Mutating a minibinder against the ribonuclease P protein

The binder covers a helical face of the ribonuclease P protein component from an unclassified Acidobacteriota bacterium. Alanines and a glycine line this face, charged residues border it, and a histidine and a phenylalanine lie alongside.

Target sequence: MNHAGRVITMSLRLAPRVRLRARSEFTLVQKQGRRVATTYMTVLALPNSLDCDRLGIIASRRFGGAVARNRAKRRLREIFRHFEPDTIGARGLRALDVVIIPKREFTRAPYDTLAADLAGALARLDRARRR

Starting binder, 90 residues: MNEEEKREVIEKLRKVFDRQEKIRKDPEVRREVLETLEEQAEKVKRLGGPPAHVQFLGYKNMVQNPEKYEEEELRNMGEGFRRRLERALE

Backbone model:
Amino acid sequence: MNHAGRVITMSLRLAPRVRLRARSEFTLVQKQGRRVATTYMTVLALPNSLDCDRLGIIASRRFGGAVARNRAKRRLREIFRHFEPDTIGARGLRALDVVIIPKREFTRAPYDTLAADLAGALARLDRARRR
Amino acid sequence: MNEEEKREVIEKLRKVFDRQEKIRKDPEVRREVLETLEEQAEKVKRLGGPPAHVQFLGYKNMVQNPEKYEEEELRNMGEGFRRRLERALE
Repeated sequence: MNHAGRVITMSLRLAPRVRLRARSEFTLVQKQGRRVATTYMTVLALPNSLDCDRLGIIASRRFGGAVARNRAKRRLREIFRHFEPDTIGARGLRALDVVIIPKREFTRAPYDTLAADLAGALARLDRARRR
Repeated sequence: MNEEEKREVIEKLRKVFDRQEKIRKDPEVRREVLETLEEQAEKVKRLGGPPAHVQFLGYKNMVQNPEKYEEEELRNMGEGFRRRLERALE
């Protein structure tokens, strides 16, 4: 099967960004996923058996109030849905269940800073999977 | 954006991608690449919108921080950025 052909086809029709919903799905990623921590967030990823990535976001009371938590979730979903699939795990690897835990520093960071930070974290998680 | 402007952006970025293997090893090449990326930032955003902008930011971050990333990571991010630009031209 041709990696480039598969990725290009999926890129032309953007896969929907599906959310993790069940507590057990979050728990599995947290217990078994690979982890990268940055200034602004902790990112965990675990391969799944689907044909698309899924995103879960854990923003606890320690992160902030309900408005801050919902804003962080919206920003992370917006950034995440713009990543090209073949840059974060589609090159010969299974799709990922990704869990992101924003840190307090996240709240005041500019969009561009957060987007760059998440891109770097995802790339490092992909490298770890290949080894 | 007019066709001449699009062509110019694509040509400048193609030169960046052609030099990719030197970016991490040669500080002068890295500086020149960063100057090009900064110069083209707004045009990239206009050409491909938010998706191109996000990929651009990821690539620029890796160019700016060679000690944090490996060659394969930079190459993969650059390939994703290039593909996003190609989709914008369709």

Every structure and verdict here comes from computation, and no affinity has been measured. Each mutant is built from and compared with the reference, the best design up to that point. Mutations always refer to the binder.

1. What happens with N76Y, in the binder's fourth helix? The asparagine only grazes target residues T87, D126 and R130. The mutant is predicted to bind worse. The tyrosine rests against T87 and D126 and hydrogen-bonds to D126, so these contacts do not explain the result. A richer interface on paper need not be a better one.

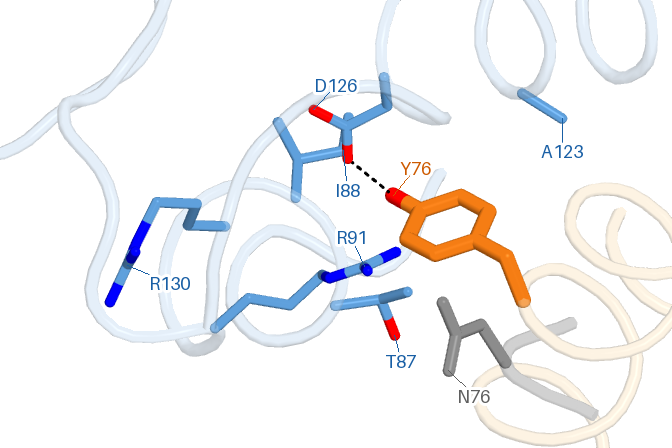
N76Y beside target T87, D126 and R130, with the old side chain gray, the new one orange and target residues blue, as in all the close-ups. Throughout, dashed lines are the polar contacts of just the one model drawn; the description keeps to bonds found in a majority of the models.

2. How does the binder's loop respond to K68E with E70Y? K68 brushes the target's R124, while E70 lies against R127 and forms salt bridges with R127 and R131. This pair comes out behind in the prediction. E68 makes a backbone hydrogen bond to R127 and Y70 still touches that arginine, but both salt bridges are gone. Their loss is a plausible cause, though the two mutations cannot be judged separately.

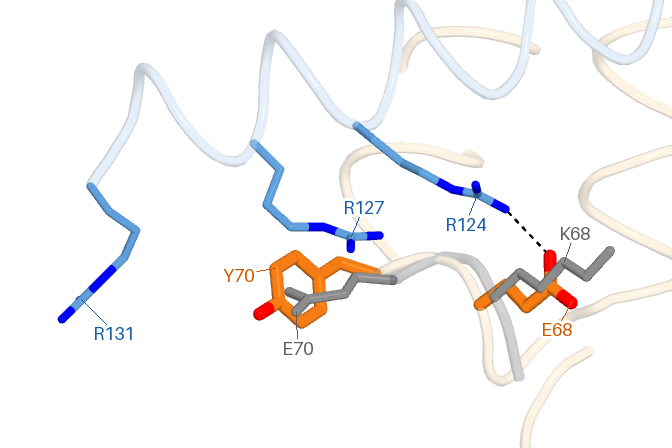
K68E and E70Y near target R124, R127 and R131.

3. What about Y69R, in the same loop? The tyrosine lies across the target's G120 and R124. The calculation strongly disfavors the mutant and cannot place it reliably on the target. A flat ring can cover a glycine and lean along an arginine, whereas the new side chain would probably bring positive charge into an already positive patch.

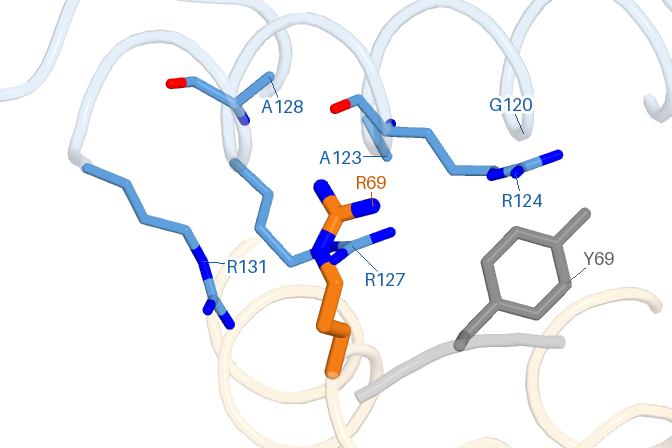
Y69R laid onto the reference pose, with target G120, R124, R127 and R131 among the residues drawn.

4. Would valine serve there, as Y69V? It replaces the same ring over the target's G120 and R124, this time without adding charge. The mutant is expected to be a much weaker binder, again with no dependable binding arrangement. Repulsion cannot account for both results, so the likelier common cause is the loss of the tyrosine's reach and broad surface.

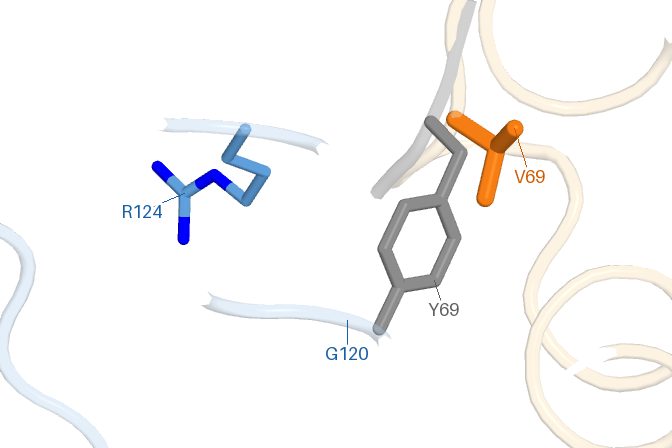
Y69V laid onto the reference pose, beside target G120 and R124.

5. What follows from Q55E with M62Y? In the binder's third helix, Q55 touches and hydrogen-bonds to the target's T87, and M62 skims A119, G120 and A123. Predicted binding is far worse, and the model settles on no convincing complex. The glutamate may sit badly near the target's acidic E84, or the tyrosine may crowd the alanines. Either mutation could be responsible.

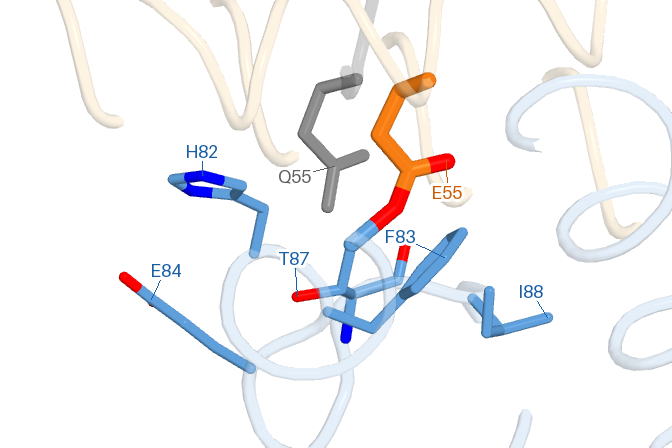
Q55E with target H82, F83, E84, T87 and I88.

6. How does P50I fare, at the start of the third helix? The proline sits against the target's H82. The mutant is predicted to bind more weakly. Isoleucine keeps that contact and the binder's H53 now presses against target D112, so the contacts offer no clear reason. Proline often suits a helix's first turn, and its rigidity may be what is missed.

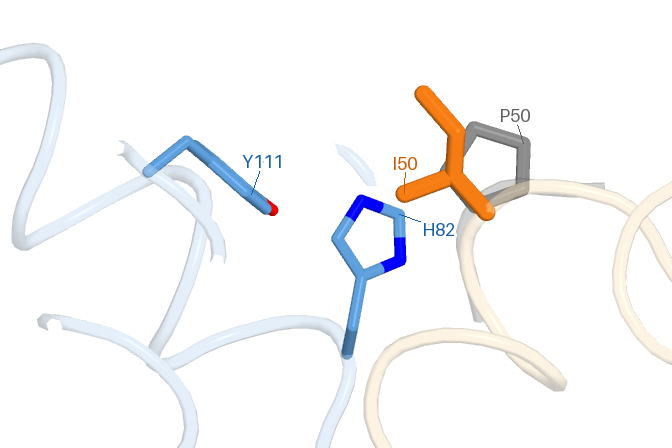
P50I beside target H82 and Y111.

7. And the neighboring proline, with P51R? It too rests on the target's H82. This mutant comes out ahead in the prediction and becomes the reference. The arginine retains the H82 contact and adds a salt bridge to target E84, while binder L57 gains a contact with A116. A long, positive side chain seems to suit a spot where it can lie along the histidine and still reach an acid.

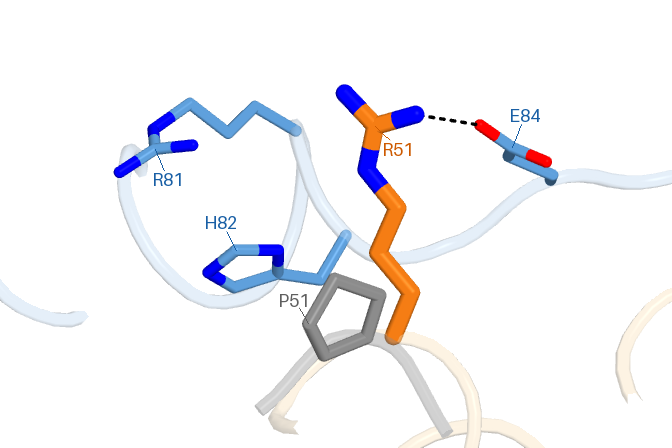
P51R with target R81, H82 and E84.

8. What does H53Y do, further along that helix? The histidine hydrogen-bonds to the target's D112. The mutant is predicted to bind more tightly, and the reference now carries both P51R and H53Y. Tyrosine preserves the hydrogen bond and also lies against D112, which probably makes for a snugger fit. Elsewhere, binder R84 trades its salt bridge to target E84 for one to D86 and a hydrogen bond to the E84 backbone. Salt bridges from binder E70 to target R127 and from binder R87 to target E84 also disappear, so an improvement evidently need not preserve every charge pair.

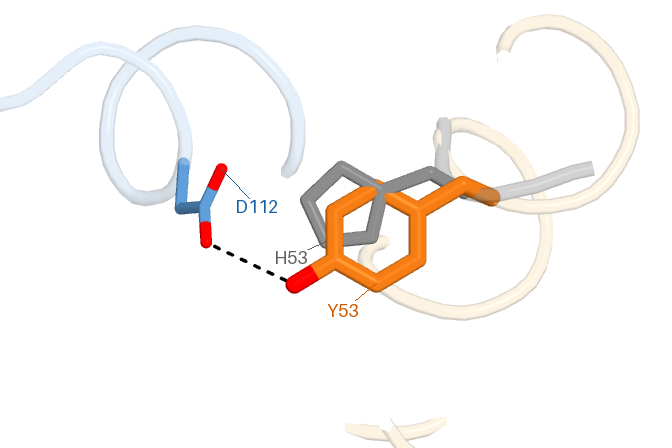
H53Y beside target D112.

9. Where does N61R lead? This third-helix asparagine touches the target's A116. The mutant falls far behind in the prediction, with no trustworthy placement on the target. Although the acidic D117 is nearby on the target, arginine may simply be too long for a position so close to the helix surface.

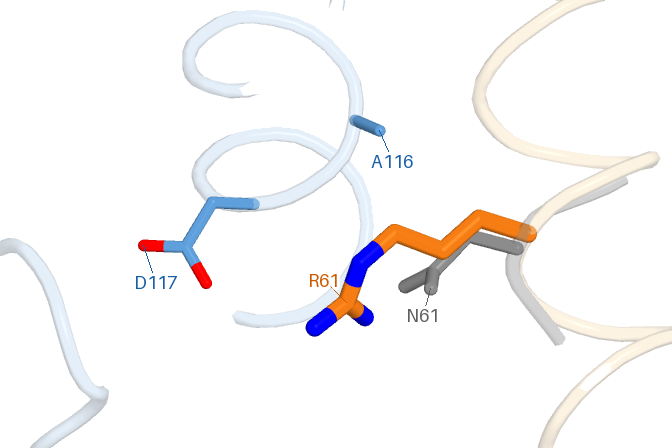
N61R laid onto the reference pose, near target A116 and D117.

10. What of M62D, made on its own? The methionine has only glancing contact with the target's G120 and A123. Much weaker binding is predicted, and no reliable complex emerges. Aspartate would put a charge by a nonpolar surface with little to compensate it, and it is also a poor helix former. Since the earlier mutant containing M62Y was disfavored too, methionine's flexible, nonpolar chain may matter more than its light contacts suggest.

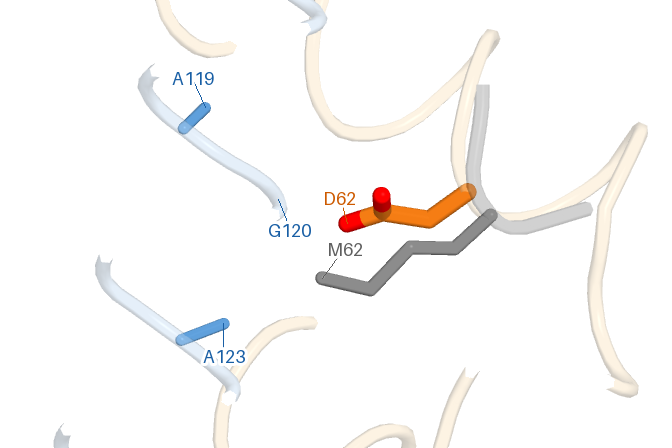
M62D laid onto the reference pose, beside target A119, G120 and A123.

11. How is L57Y received, in the middle of the third helix? The leucine nestles against the target's D112 and A116. The calculation heavily disfavors this mutant, leaving its position on the target uncertain. Where two helices meet this closely, there is probably no room for a long, rigid ring.

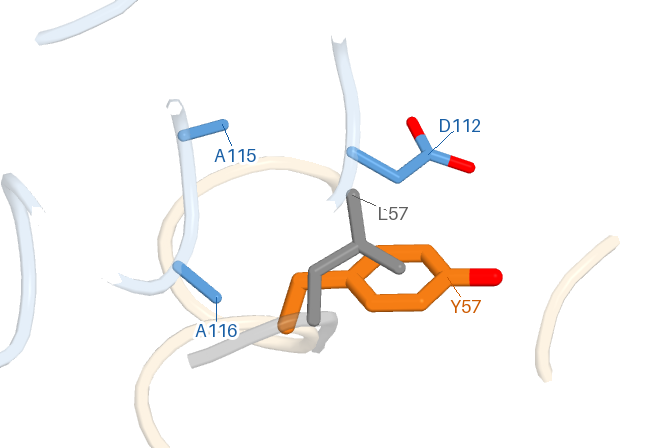
L57Y with target D112, A115 and A116.

12. What comes of I23V with D26N? I23 in the binder's first helix and D26 in the following loop have no lasting contact with the target. Predicted binding is essentially unchanged, and the reference stays as it is. The new residues also stay clear of the target, as one might expect of mild substitutions away from the interface. Binder R84 loses its hydrogen bond to the backbone of target E84, at no evident cost.

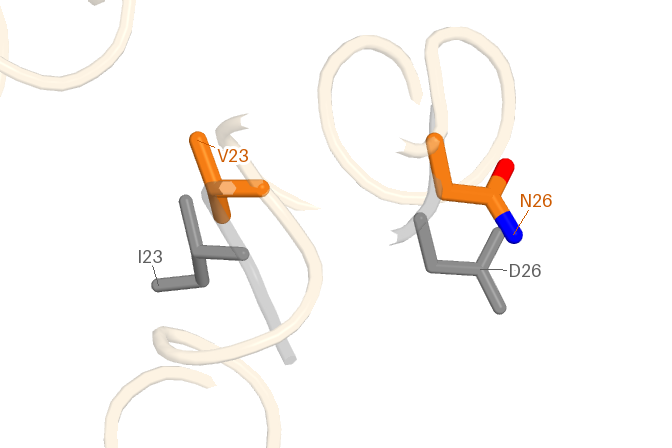
I23V and D26N, with no target residue near enough to be drawn.

13. What is the effect of V54S with E72R? V54, in the third helix, fits against the target's H82 and F83, and E72, in the fourth, forms a salt bridge with R130. The mutant is predicted to bind far worse and finds no well-defined docking position. Serine gives up nonpolar surface beside two rings, while arginine puts a positive charge where the target has one already. Both could hurt, and their shares are unknown.

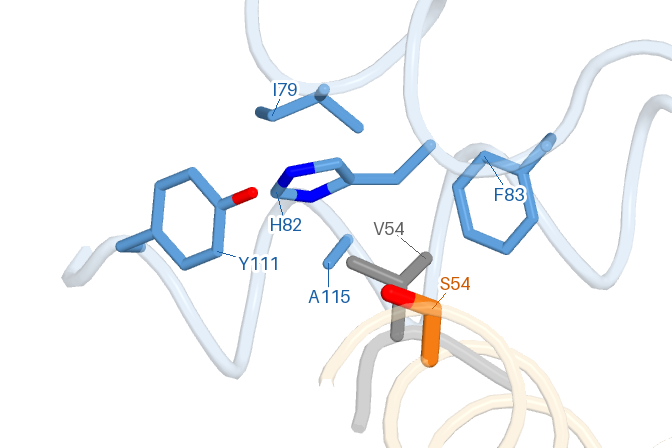
V54S with target I79, H82, F83, Y111 and A115.

14. What difference does one methyl group make, in G58A? This third-helix glycine lightly touches the target's A116 and A119. The mutant is expected to be a far weaker binder. The alanine just grazes A119, binder M77 loses its contact with that residue, and binder R84 loses its salt bridge to target D86 and its hydrogen bond to the E84 backbone. Glycine probably lets the helices approach so closely that even a methyl wedges them apart.

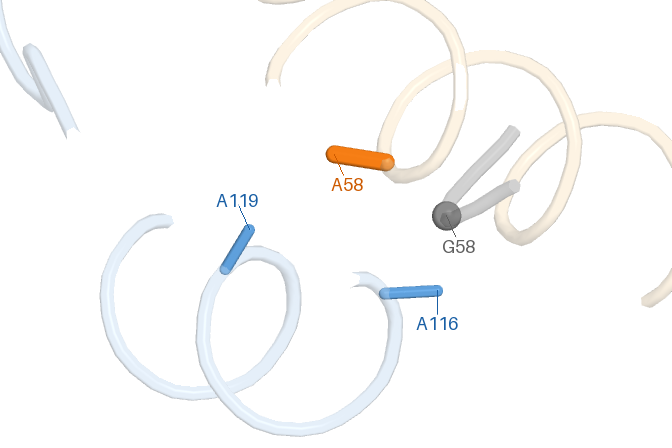
G58A facing target A116 and A119.

15. How does L57V compare? The leucine on the target's D112 and A116 now gives way to something smaller. This mutant lands well behind in the prediction, by a large margin. Valine touches A115 and A116 but no longer meets D112. With tyrosine also disfavored, the site appears to need leucine's particular length and shape.

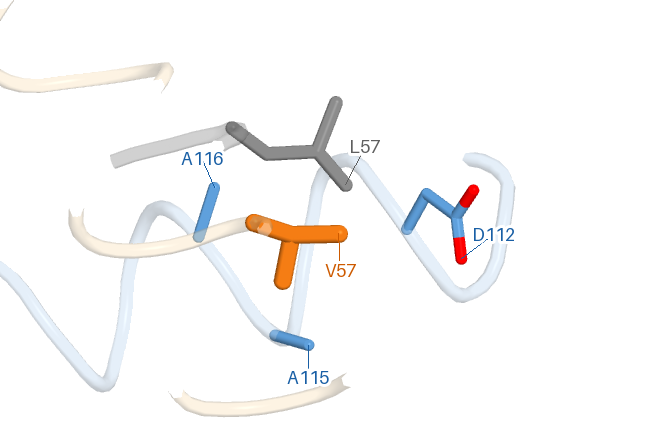
L57V with target D112, A115 and A116.

16. What about L57R with R84K? L57 contacts the target's D112 and A116, while binder R84, in the fourth helix, pairs with D86 and hydrogen-bonds to the backbone of target E84. The pair is strongly disfavored by the calculation, which yields no credible bound structure. Given the other substitutions at 57, losing leucine's fit is the natural suspect, although lysine at 84 may contribute.

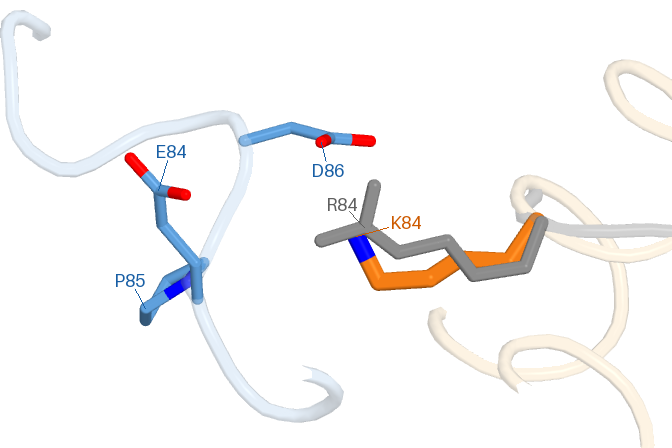
R84K laid onto the reference pose, near target E84, P85 and D86.

17. What do V16A and G78A bring? V16 lies in the binder's first helix and G78 in its fourth, and neither keeps in contact with the target. The mutant is predicted to bind better and becomes the reference. Neither alanine contacts the target steadily, but the binder shifts. Its E73 gains a salt bridge to target R124, and its M77 moves from A119 to G120 and A123. Binder Y69 leaves G120, and binder E72 loses its salt bridge to R130. Alanine at 78 may steady the helix, or the pair may alter the binder's internal packing, but neither mutation can be credited alone.

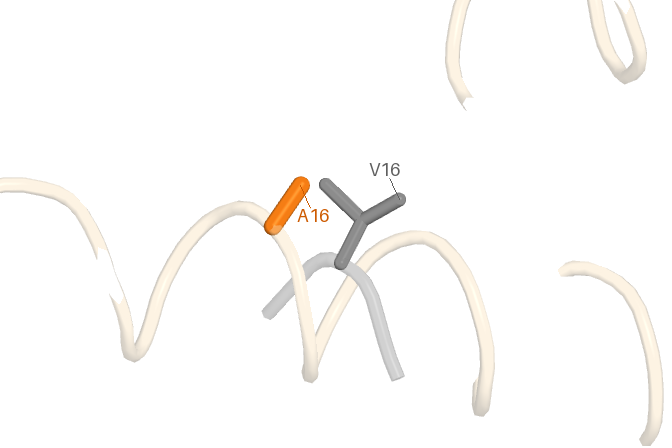
V16A, with no target residue close enough to appear.

The best design overall thus carries V16A, P51R, H53Y and G78A. It is predicted to bind far better than the starting binder, and its interface is modelled with confidence.

Final sequence: MNEEEKREVIEKLRKAFDRQEKIRKDPEVRREVLETLEEQAEKVKRLGGPRAYVQFLGYKNMVQNPEKYEEEELRNMAEGFRRRLERALE

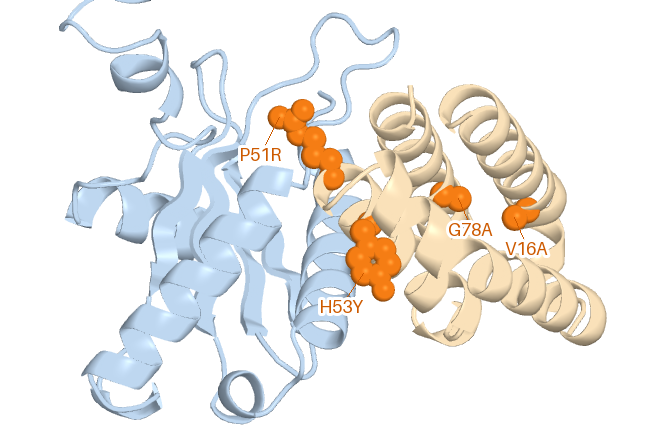
The final complex, with the target pale blue, the binder pale orange and the side chains that differ from the start as orange spheres.

What, then, does this target want? The predictions favor a close, mostly nonpolar fit along its alanine-rich helix. On the binder, that means leucine at 57, glycine at 58, a compact residue such as asparagine at 61, and methionine at 62. In the final model, binder M77 and F81 also cover this face, between target A119 and R124. At one end, tyrosine at 53 is favored for both touching and hydrogen-bonding to target D112. Binder P50 and R51 lie on target H82, and V54 and Q55 on F83. Arginine is favored over proline at 51, although its salt bridge to target E84 is absent from the final model.

Toward the other end, the predictions favor tyrosine at 69 against target R124, which the binder's E73 also engages in the final model. They disfavor added bulk at 58 or 61, each replacement tried for L57 or Y69, isoleucine at 50, tyrosine at 76 and an acid at 62. Removing acids that face the target's arginines also looks risky, though this was tried only alongside other mutations. Individual salt bridges come and go as the design improves, so the calculations point to shape and close fit as the firmer guide, including the indirect effects of residues outside the interface.